Client: Which surface of the target does this binder cover?

Consultant: The target is a cupin domain-containing protein from Haloferacaceae. Two helices of the 78-residue minibinder cover a patch made largely of loops, offering a tyrosine, prolines and glutamates. All structures and binding outcomes here are computed estimates, and none has been measured.

Client: Here is the target: MVEHLAYTEVPDNSDVDGFEQHVLLYNYNMMLTHNVIAADAESPYHSHPHEQIGYVVSGEGTQIVDGEEYDLTPGTCYRLESGERHSMRADRDVPLEVIDIFHPVREDYLPE

And the starting binder: EKLNLSPEKREAVVDTALYRFVYPNALDDEEKRASFARYLKRVMGFPEEYIERFLSLIKEKGPKTYDDFEALLSEVLR

This is the structural model for those sequences.
């Protein structure tokens, strides 16, 4: 079954200031999200058991993984193993826009 | 009522169980069980009775491999 969706059709799944999250498509194995971190903002520093691969669509910033910092620019890809603590901080002047893919599906993002 | 799963769904359930209970992660045992229960309910649509039985068998038998989990899932689905 073919499915198409634009993030502009999806409500913000986040209640954190400076952080937008759109839960896009998922199947039984993986989930795709689109996220925007406002200029000069930082996403929550957290971990989860789900593996994650991501891609920087636009903007610049810094990823923090287990206390280490890594530069993010458009086209940067990253992989997070299960349980790694991480966050992203957008540069002072520009929002940071990424897509993230999770395996297994982020069940915690889905309604009852 | 009998729960029936396609081969694709069975594989996804077993794979997810390995990620929760076998592969290293930061969750304690109660968090692992809660996370997996949410997956079974929200992604796979398992009735509560099946979730409870599967988690009970996992706790009792201590499965470690794909084949271990697949066998327990098959038992739950009989």
């Amino acid at each position: 079954m073919v499915e198409h969706l634009a993030y502009t059709e999806v409500p913000d799944n986040s209640d954190v200031d400076g952080f937008e999250q759109h839960v896009l498509l998922y199947n039984y194995n993986m989930m795709l999200t689109h996220n925007v971190i406002a200029a000069d903002a930082e996403s929550p520093y957290h971990s989860h058991p789900h593996e994650q691969i991501g891609y920087v669509v636009s903007g610049e910033g810094t990823q923090i993984v287990d206390g280490e910092e890594y530069d993010l620019t458009p086209g940067t890809c990253y992989r997070l193993e299960s349980g790694e603590r991480h966050s992203m901080r957008a540069d002072r002047d520009v929002p940071l826009e990424v897509i993230d893919i999770f395996h297994p599906v982020r069940e915690d993002y889905l309604p009852e | 009522e009998k729960l029936n799963l396609s081969p694709e769904k069975r594989e996804a359930v077993v794979d997810t169980a390995l990620y929760r209970f076998v592969y290293p992660n930061a969750l304690d045992d109660e968090e692992k069980r809660a996370s997996f229960a949410r997956y079974l309910k929200r992604v796979m649509g398992f009735p509560e009775e099946y979730i409870e039985r599967f988690l009970s068998l996992i706790k009792e038998k201590g499965p470690k491999t794909y084949d271990d989990f697949e066998a327990l899932l098959s038992e739950v689905l009989r």

Binder Lys9 rests on target Tyr28, and binder Leu27 on target Pro49. Is arginine in place of Lys9, with histidine in place of Leu27, predicted to strengthen or weaken binding?

Consultant: Neither; predicted binding stays about the same. Both contacts persist, the histidine also reaches target His48, and binder Tyr19 gains a hydrogen bond to target Pro49's backbone, without evident benefit. The starting binder remains the template, the best design so far, on which substitutions are made and judged.

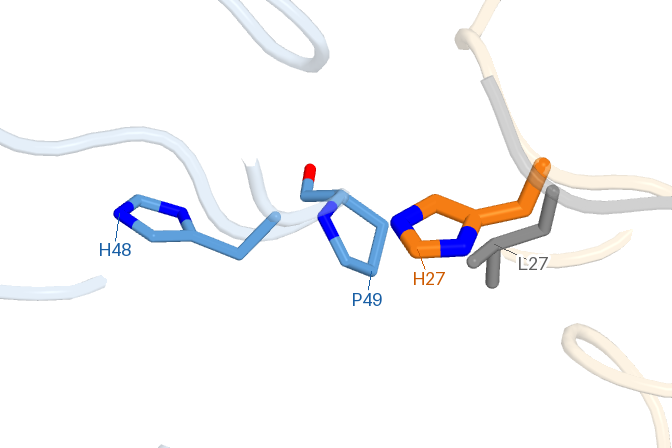
Histidine in place of binder Leu27 beside target His48 and Pro49, with the old side chain gray, the new one orange and target residues blue. Throughout, dashed lines are the polar contacts of just the one model drawn; the text follows the consensus of the predictions, so the two can differ.

Client: Binder Ala12 touches target Tyr28, while binder Tyr19 lies against target Glu51, His103 and Pro104, hydrogen-bonding to the glutamate. Does histidine in place of Ala12, with valine in place of Tyr19, make a weaker or stronger partner?

Consultant: Weaker, the prediction suggests. The binder cannot be placed reliably, so its contacts are unknown. Crowding at position 12 or losing the ring at 19 could be responsible.

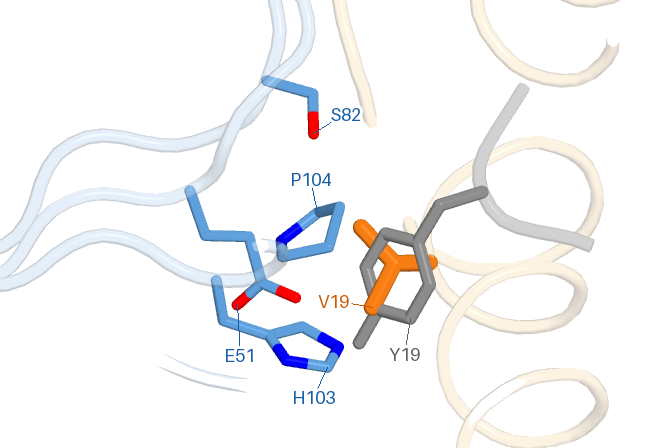
Valine in place of binder Tyr19, with target Glu51, Ser82, His103 and Pro104.

Client: Binder Arg20 hydrogen-bonds to target His50 and forms a salt bridge with target Glu107. Does tyrosine in place of Arg20 improve binding, or is it a liability?

Consultant: It greatly improves predicted binding, and this design becomes the template. The tyrosine settles against target Pro49 and Pro104, and binder Tyr19 trades its hydrogen bond with target Glu51 for one to target Pro49's backbone. Aromatic rings pack well on prolines, which probably outweighs the lost polar contacts, including binder Asp15's bond to target His103.

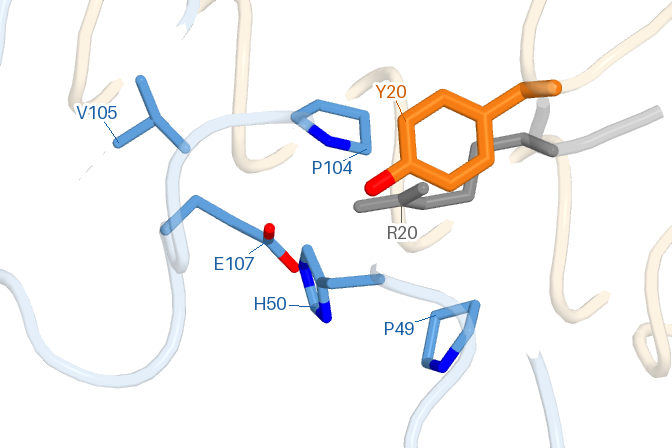
Tyrosine in place of binder Arg20, with target Pro49, His50, Pro104, Val105 and Glu107.

Client: Does glutamate in place of binder Tyr20, which sits against those prolines, impair binding?

Consultant: Yes, predicted binding is impaired. The glutamate finds no lasting contact, although binder Ser35 gains a hydrogen bond to target Glu107. Exchanging ring packing for a negative charge near an acidic surface is the likely cost.

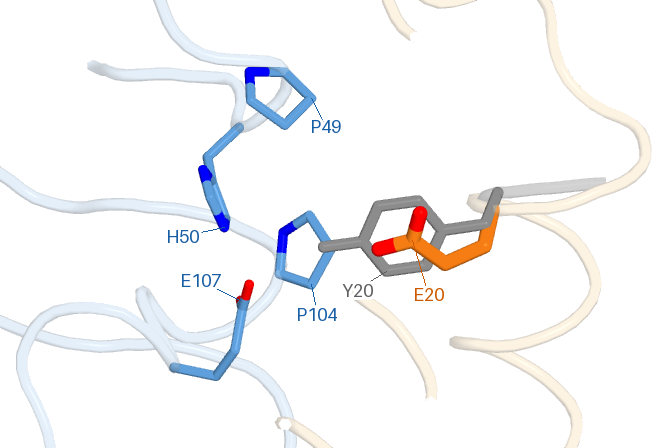
Glutamate in place of binder Tyr20, with target Pro49, His50, Pro104 and Glu107.

Client: Binder Glu8 leans on target Tyr28. Binder Arg42 hydrogen-bonds to the target backbone at Glu107 and Leu110, lies along Leu110 through Glu112, and pairs with Glu112's charge. Is aspartate in place of Glu8, with lysine in place of Arg42, predicted to strengthen or weaken binding?

Consultant: Neither; predicted binding is similar, so the template stays. The aspartate only grazes target Tyr28, but lysine preserves the backbone bonds and salt bridge, suggesting that either long, positive side chain serves.

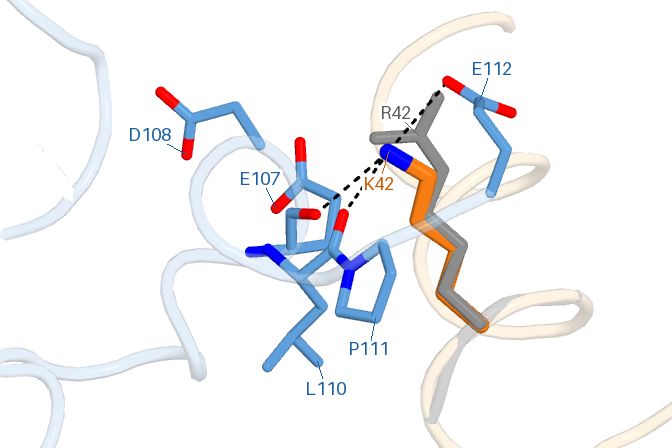
Lysine in place of binder Arg42, with target Glu107, Asp108, Leu110, Pro111 and Glu112.

Client: Binder Asp15 now has no persistent contact, and binder Met44 rests on target Tyr28. Does glutamate in place of Asp15, with glutamine in place of Met44, make a weaker or stronger partner?

Consultant: Stronger, by prediction, and both enter the template. Glu15 still lacks a regular partner, and Gln44 just brushes target Tyr28. Binder Glu31 takes over from Leu27 against target Pro49, and binder Ser35 bonds to target Glu107. These shifts don't clearly explain the gain, and neither substitution can be credited alone.

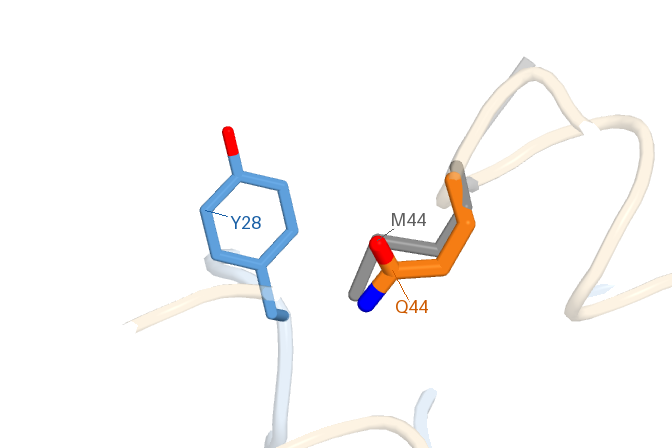
Glutamine in place of binder Met44, with target Tyr28.

Client: Binder Ala12 meets target Tyr28, and binder Tyr20 covers target Pro49 and Pro104, now also hydrogen-bonding to target His50. Does lysine in place of Ala12, with leucine in place of Tyr20, improve binding, or is it a liability?

Consultant: It's a severe predicted liability. No dependable arrangement of the complex emerges. Lysine may be too large, or leucine a poor substitute for the ring, but their effects can't be separated.

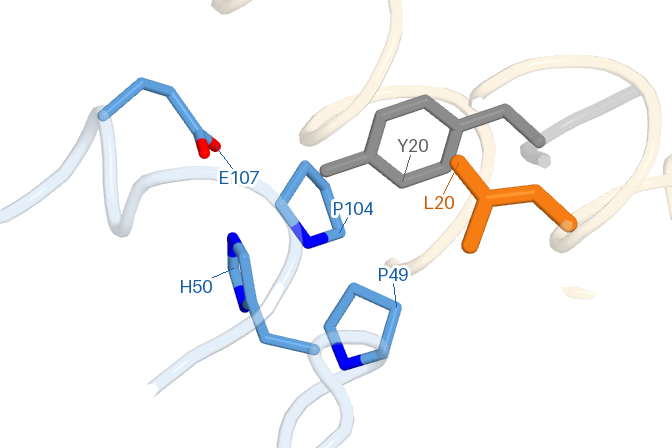
Leucine in place of binder Tyr20, with target Pro49, His50, Pro104 and Glu107.

Client: Binder Lys9 touches target Tyr28, while binder Pro24 makes no consistent contact. Does glutamine in place of Lys9, with leucine in place of Pro24, impair binding?

Consultant: No, it improves predicted binding, and both join the template. Binder Gln9 and Gln44 sit against target Tyr28, and binder Leu24 reaches target Pro49. Binder Glu31 leaves that proline, and hydrogen bonds to target His50 and Glu51's backbone disappear. New nonpolar packing, or removing a helix proline, may help, though Gln9 could also contribute.

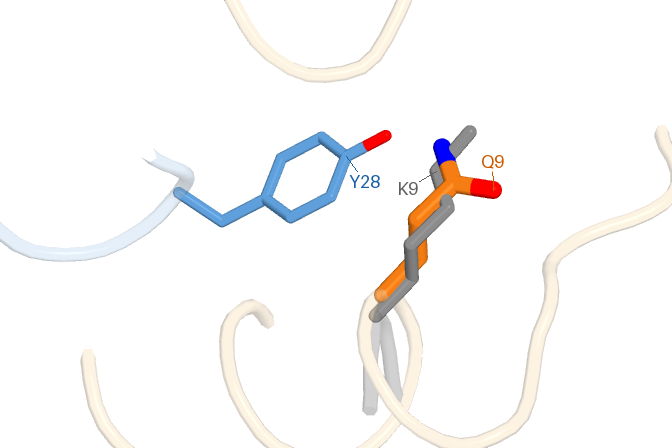
Glutamine in place of binder Lys9, with target Tyr28.

Client: Binder Tyr19 hydrogen-bonds to target Pro49's backbone and lies on target His103 and Pro104. Binder Tyr39 bonds to target Tyr28's backbone and touches target Glu107. Is histidine in place of Tyr19, with leucine in place of Tyr39, predicted to strengthen or weaken binding?

Consultant: Predicted to weaken it sharply. The histidine merely skims target Pro49 and Glu51, while the leucine contacts target Pro104 and Glu107. Neither retains its backbone bond, plausibly because each lacks tyrosine's far-reaching hydroxyl.

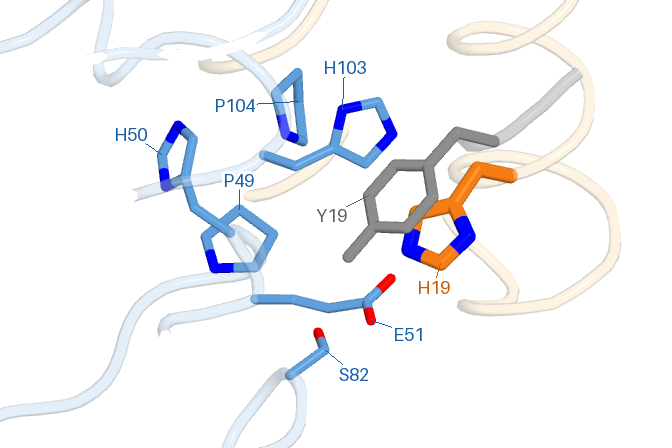
Histidine in place of binder Tyr19, with target Pro49, His50, Glu51, Ser82, His103 and Pro104.

Client: Starting from those same contacts, does aspartate in place of binder Tyr19 alone make a weaker or stronger partner?

Consultant: Much weaker, it appears from the prediction. Aspartate hydrogen-bonds to target His103 but loses the ring's packing and the backbone bond. A short, charged group apparently cannot fill this site.

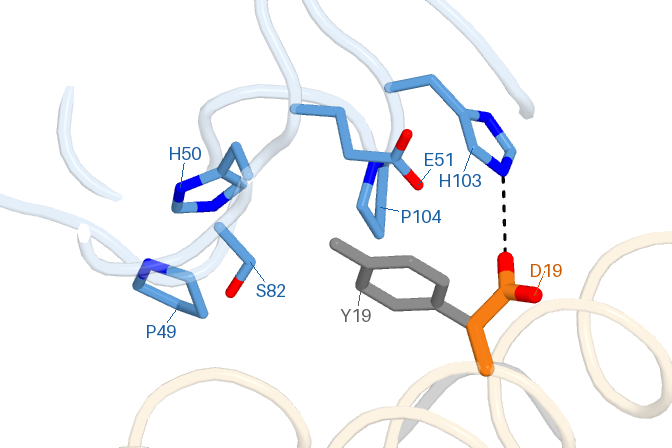
Aspartate in place of binder Tyr19, with target Pro49, His50, Glu51, Ser82, His103 and Pro104.

Client: Binder Gln44 lies against target Tyr28. Does alanine in place of Gln44 improve binding, or is it a liability?

Consultant: It's a predicted liability. Alanine still touches that tyrosine, joined by binder Val13, but binder Tyr20 comes off target Pro49. The smaller side chain may let the binder shift at the expense of its proline packing.

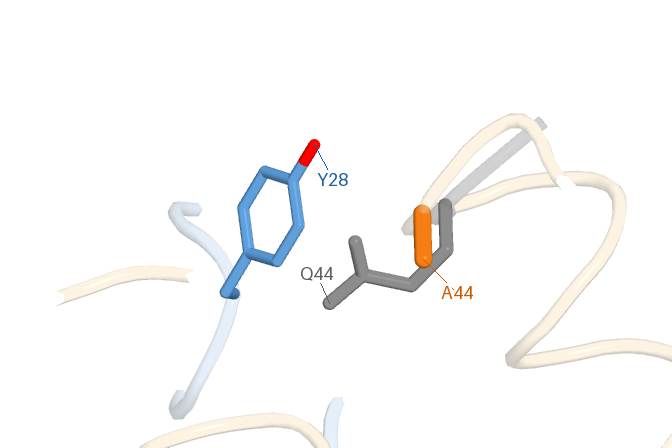
Alanine in place of binder Gln44, with target Tyr28.

Client: Binder Gln9 rests on target Tyr28, whose backbone bonds to binder Tyr39. Does valine in place of Gln9, with tryptophan in place of Tyr39, impair binding?

Consultant: Yes, modelled binding is badly impaired. Valine keeps its contact and tryptophan touches target Glu107, but the backbone bond goes, and binder Val43 and Gln44 part from target Tyr28. The bulkier ring may push them away, though valine's share is unknown.

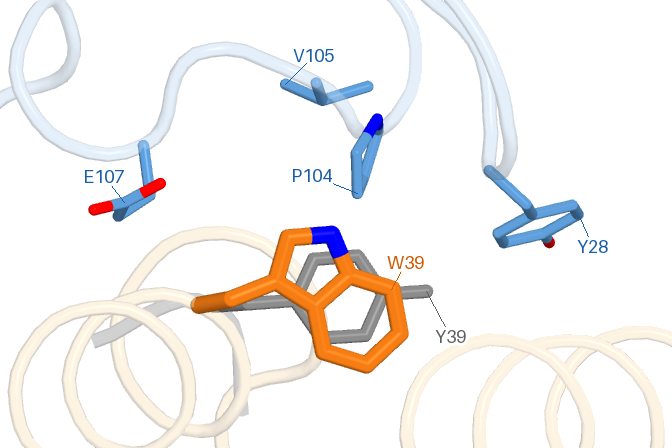
Tryptophan in place of binder Tyr39, with target Tyr28, Pro104, Val105 and Glu107.

Client: Binder Tyr19 and Tyr39 hold the target backbone at Pro49 and Tyr28, respectively. Is glutamine in place of Tyr19, with aspartate in place of Tyr39, predicted to strengthen or weaken binding?

Consultant: Predicted to weaken it greatly. Glutamine bonds to target Glu51 and touches target Pro104, while aspartate sits against target Glu107, where like charges may repel. The tyrosines' backbone bonds vanish, as does binder Arg42's salt bridge with target Glu112, so several losses probably combine.

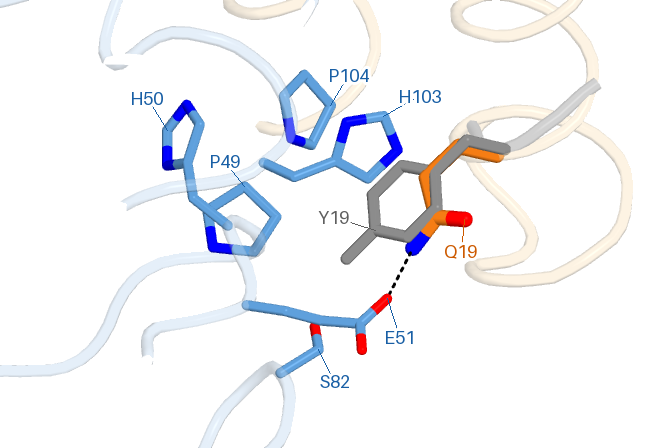
Glutamine in place of binder Tyr19, with target Pro49, His50, Glu51, Ser82, His103 and Pro104.

Client: Binder Arg38 lies along target Glu107 in a salt bridge. Does phenylalanine in place of Arg38 make a weaker or stronger partner?

Consultant: Far weaker, as computed. The ring touches the glutamate but cannot balance its charge, and binder Arg42 loses its bond to target Leu110 and its packing against target Glu112. Positive charge seems important here.

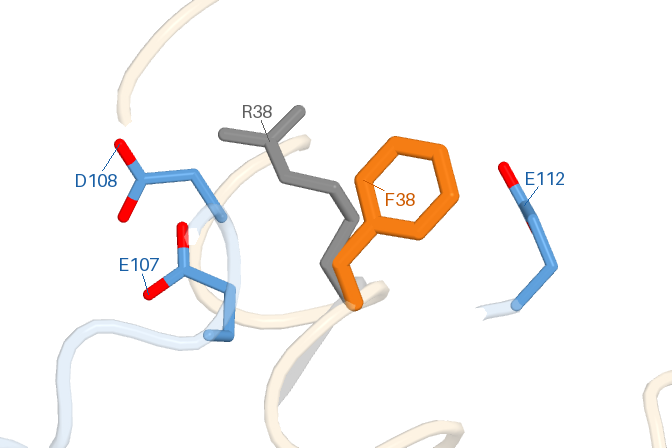
Phenylalanine in place of binder Arg38, with target Glu107, Asp108 and Glu112.

Client: Binder Leu24 sits on target Pro49. Does methionine in place of Leu24 improve binding, or is it a liability?

Consultant: It's a liability in the prediction. Methionine and binder Lys32 both touch the proline, but binder Tyr19 loses its backbone bond there and Tyr20 its packing. Branched leucine may support those tyrosines' positions better than flexible methionine does.

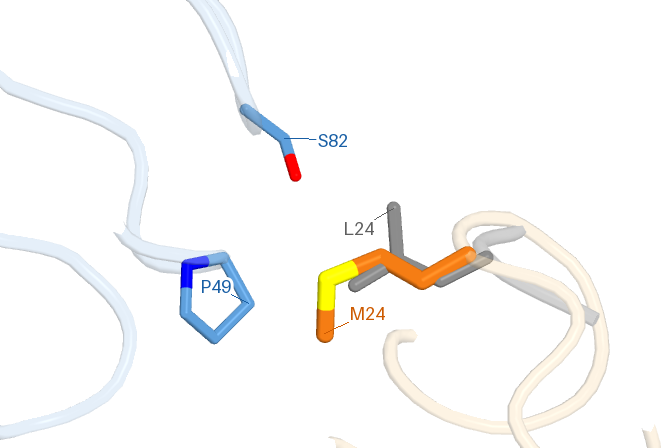
Methionine in place of binder Leu24, with target Pro49 and Ser82.

Client: Binder Glu8 touches target Tyr28. Does aspartate in place of Glu8, on its own, impair binding?

Consultant: No; predicted binding is left intact, and the template stays. The shorter side chain no longer stays on the target, suggesting that this contact contributes little.

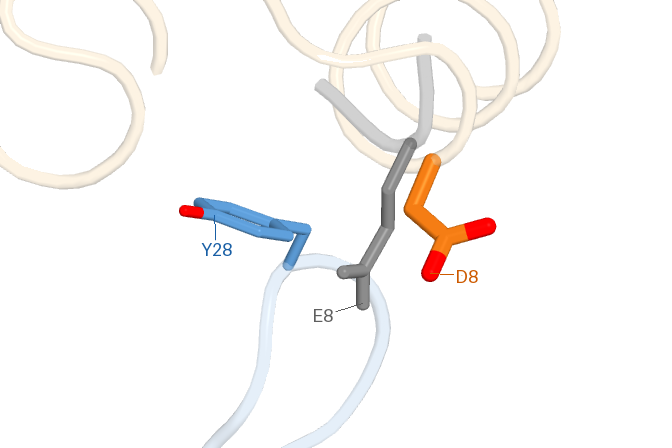
Aspartate in place of binder Glu8, with target Tyr28.

Client: Binder Lys32 only grazes target Pro49. Is aspartate in place of Lys32 predicted to strengthen or weaken binding?

Consultant: Neither; predicted binding hardly moves, and the template keeps lysine. Aspartate's contact is equally faint, so the position is probably too peripheral for charge reversal to matter.

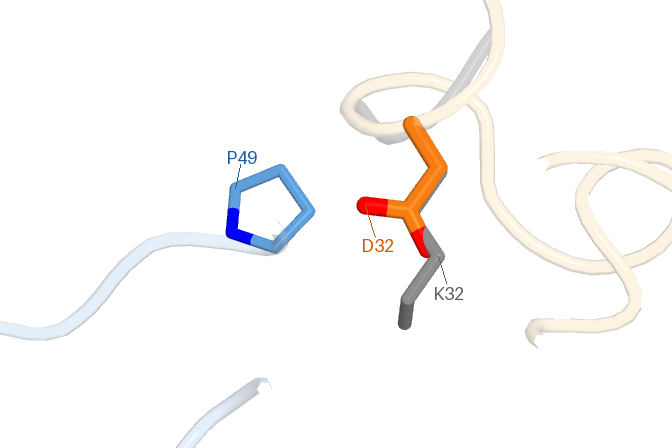
Aspartate in place of binder Lys32, with target Pro49.

Client: Which design is best overall?

Consultant: The template carrying Gln9, Glu15, Tyr20, Leu24 and Gln44. It is predicted to bind far better than the starting binder, with a confidently modelled interface.

Its sequence is: EKLNLSPEQREAVVETALYYFVYLNALDDEEKRASFARYLKRVQGFPEEYIERFLSLIKEKGPKTYDDFEALLSEVLR

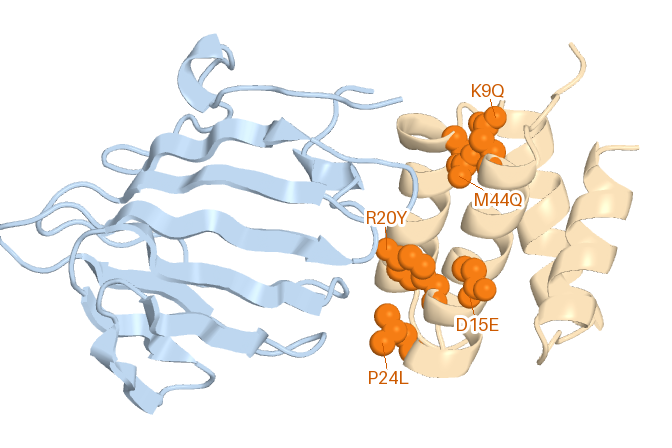
The whole final complex, target pale blue and binder pale orange, with side chains that differ from the start as orange spheres.

Client: What does this target want from a binder?

Consultant: On the binder's first helix, the predictions favor tyrosines at 19 and 20 against the target's Pro49, His103 and Pro104 patch, with Tyr19 bonding to the backbone and leucine alongside at 24. On the second, they favor Tyr39 bonding to target Tyr28's backbone, Arg38 pairing with target Glu107, and arginine or lysine at 42 for target Glu112 and the nearby backbone. Binder Gln9, Ala12, Val43 and Gln44 surround target Tyr28, while binder positions 8 and 32 tolerate aspartate.

The predictions argue against acids at binder positions 19 and 20, phenylalanine at 38, methionine at 24 and alanine at 44. Enlarging binder Ala12 or replacing Tyr39 also looks risky, though that evidence comes only from paired substitutions.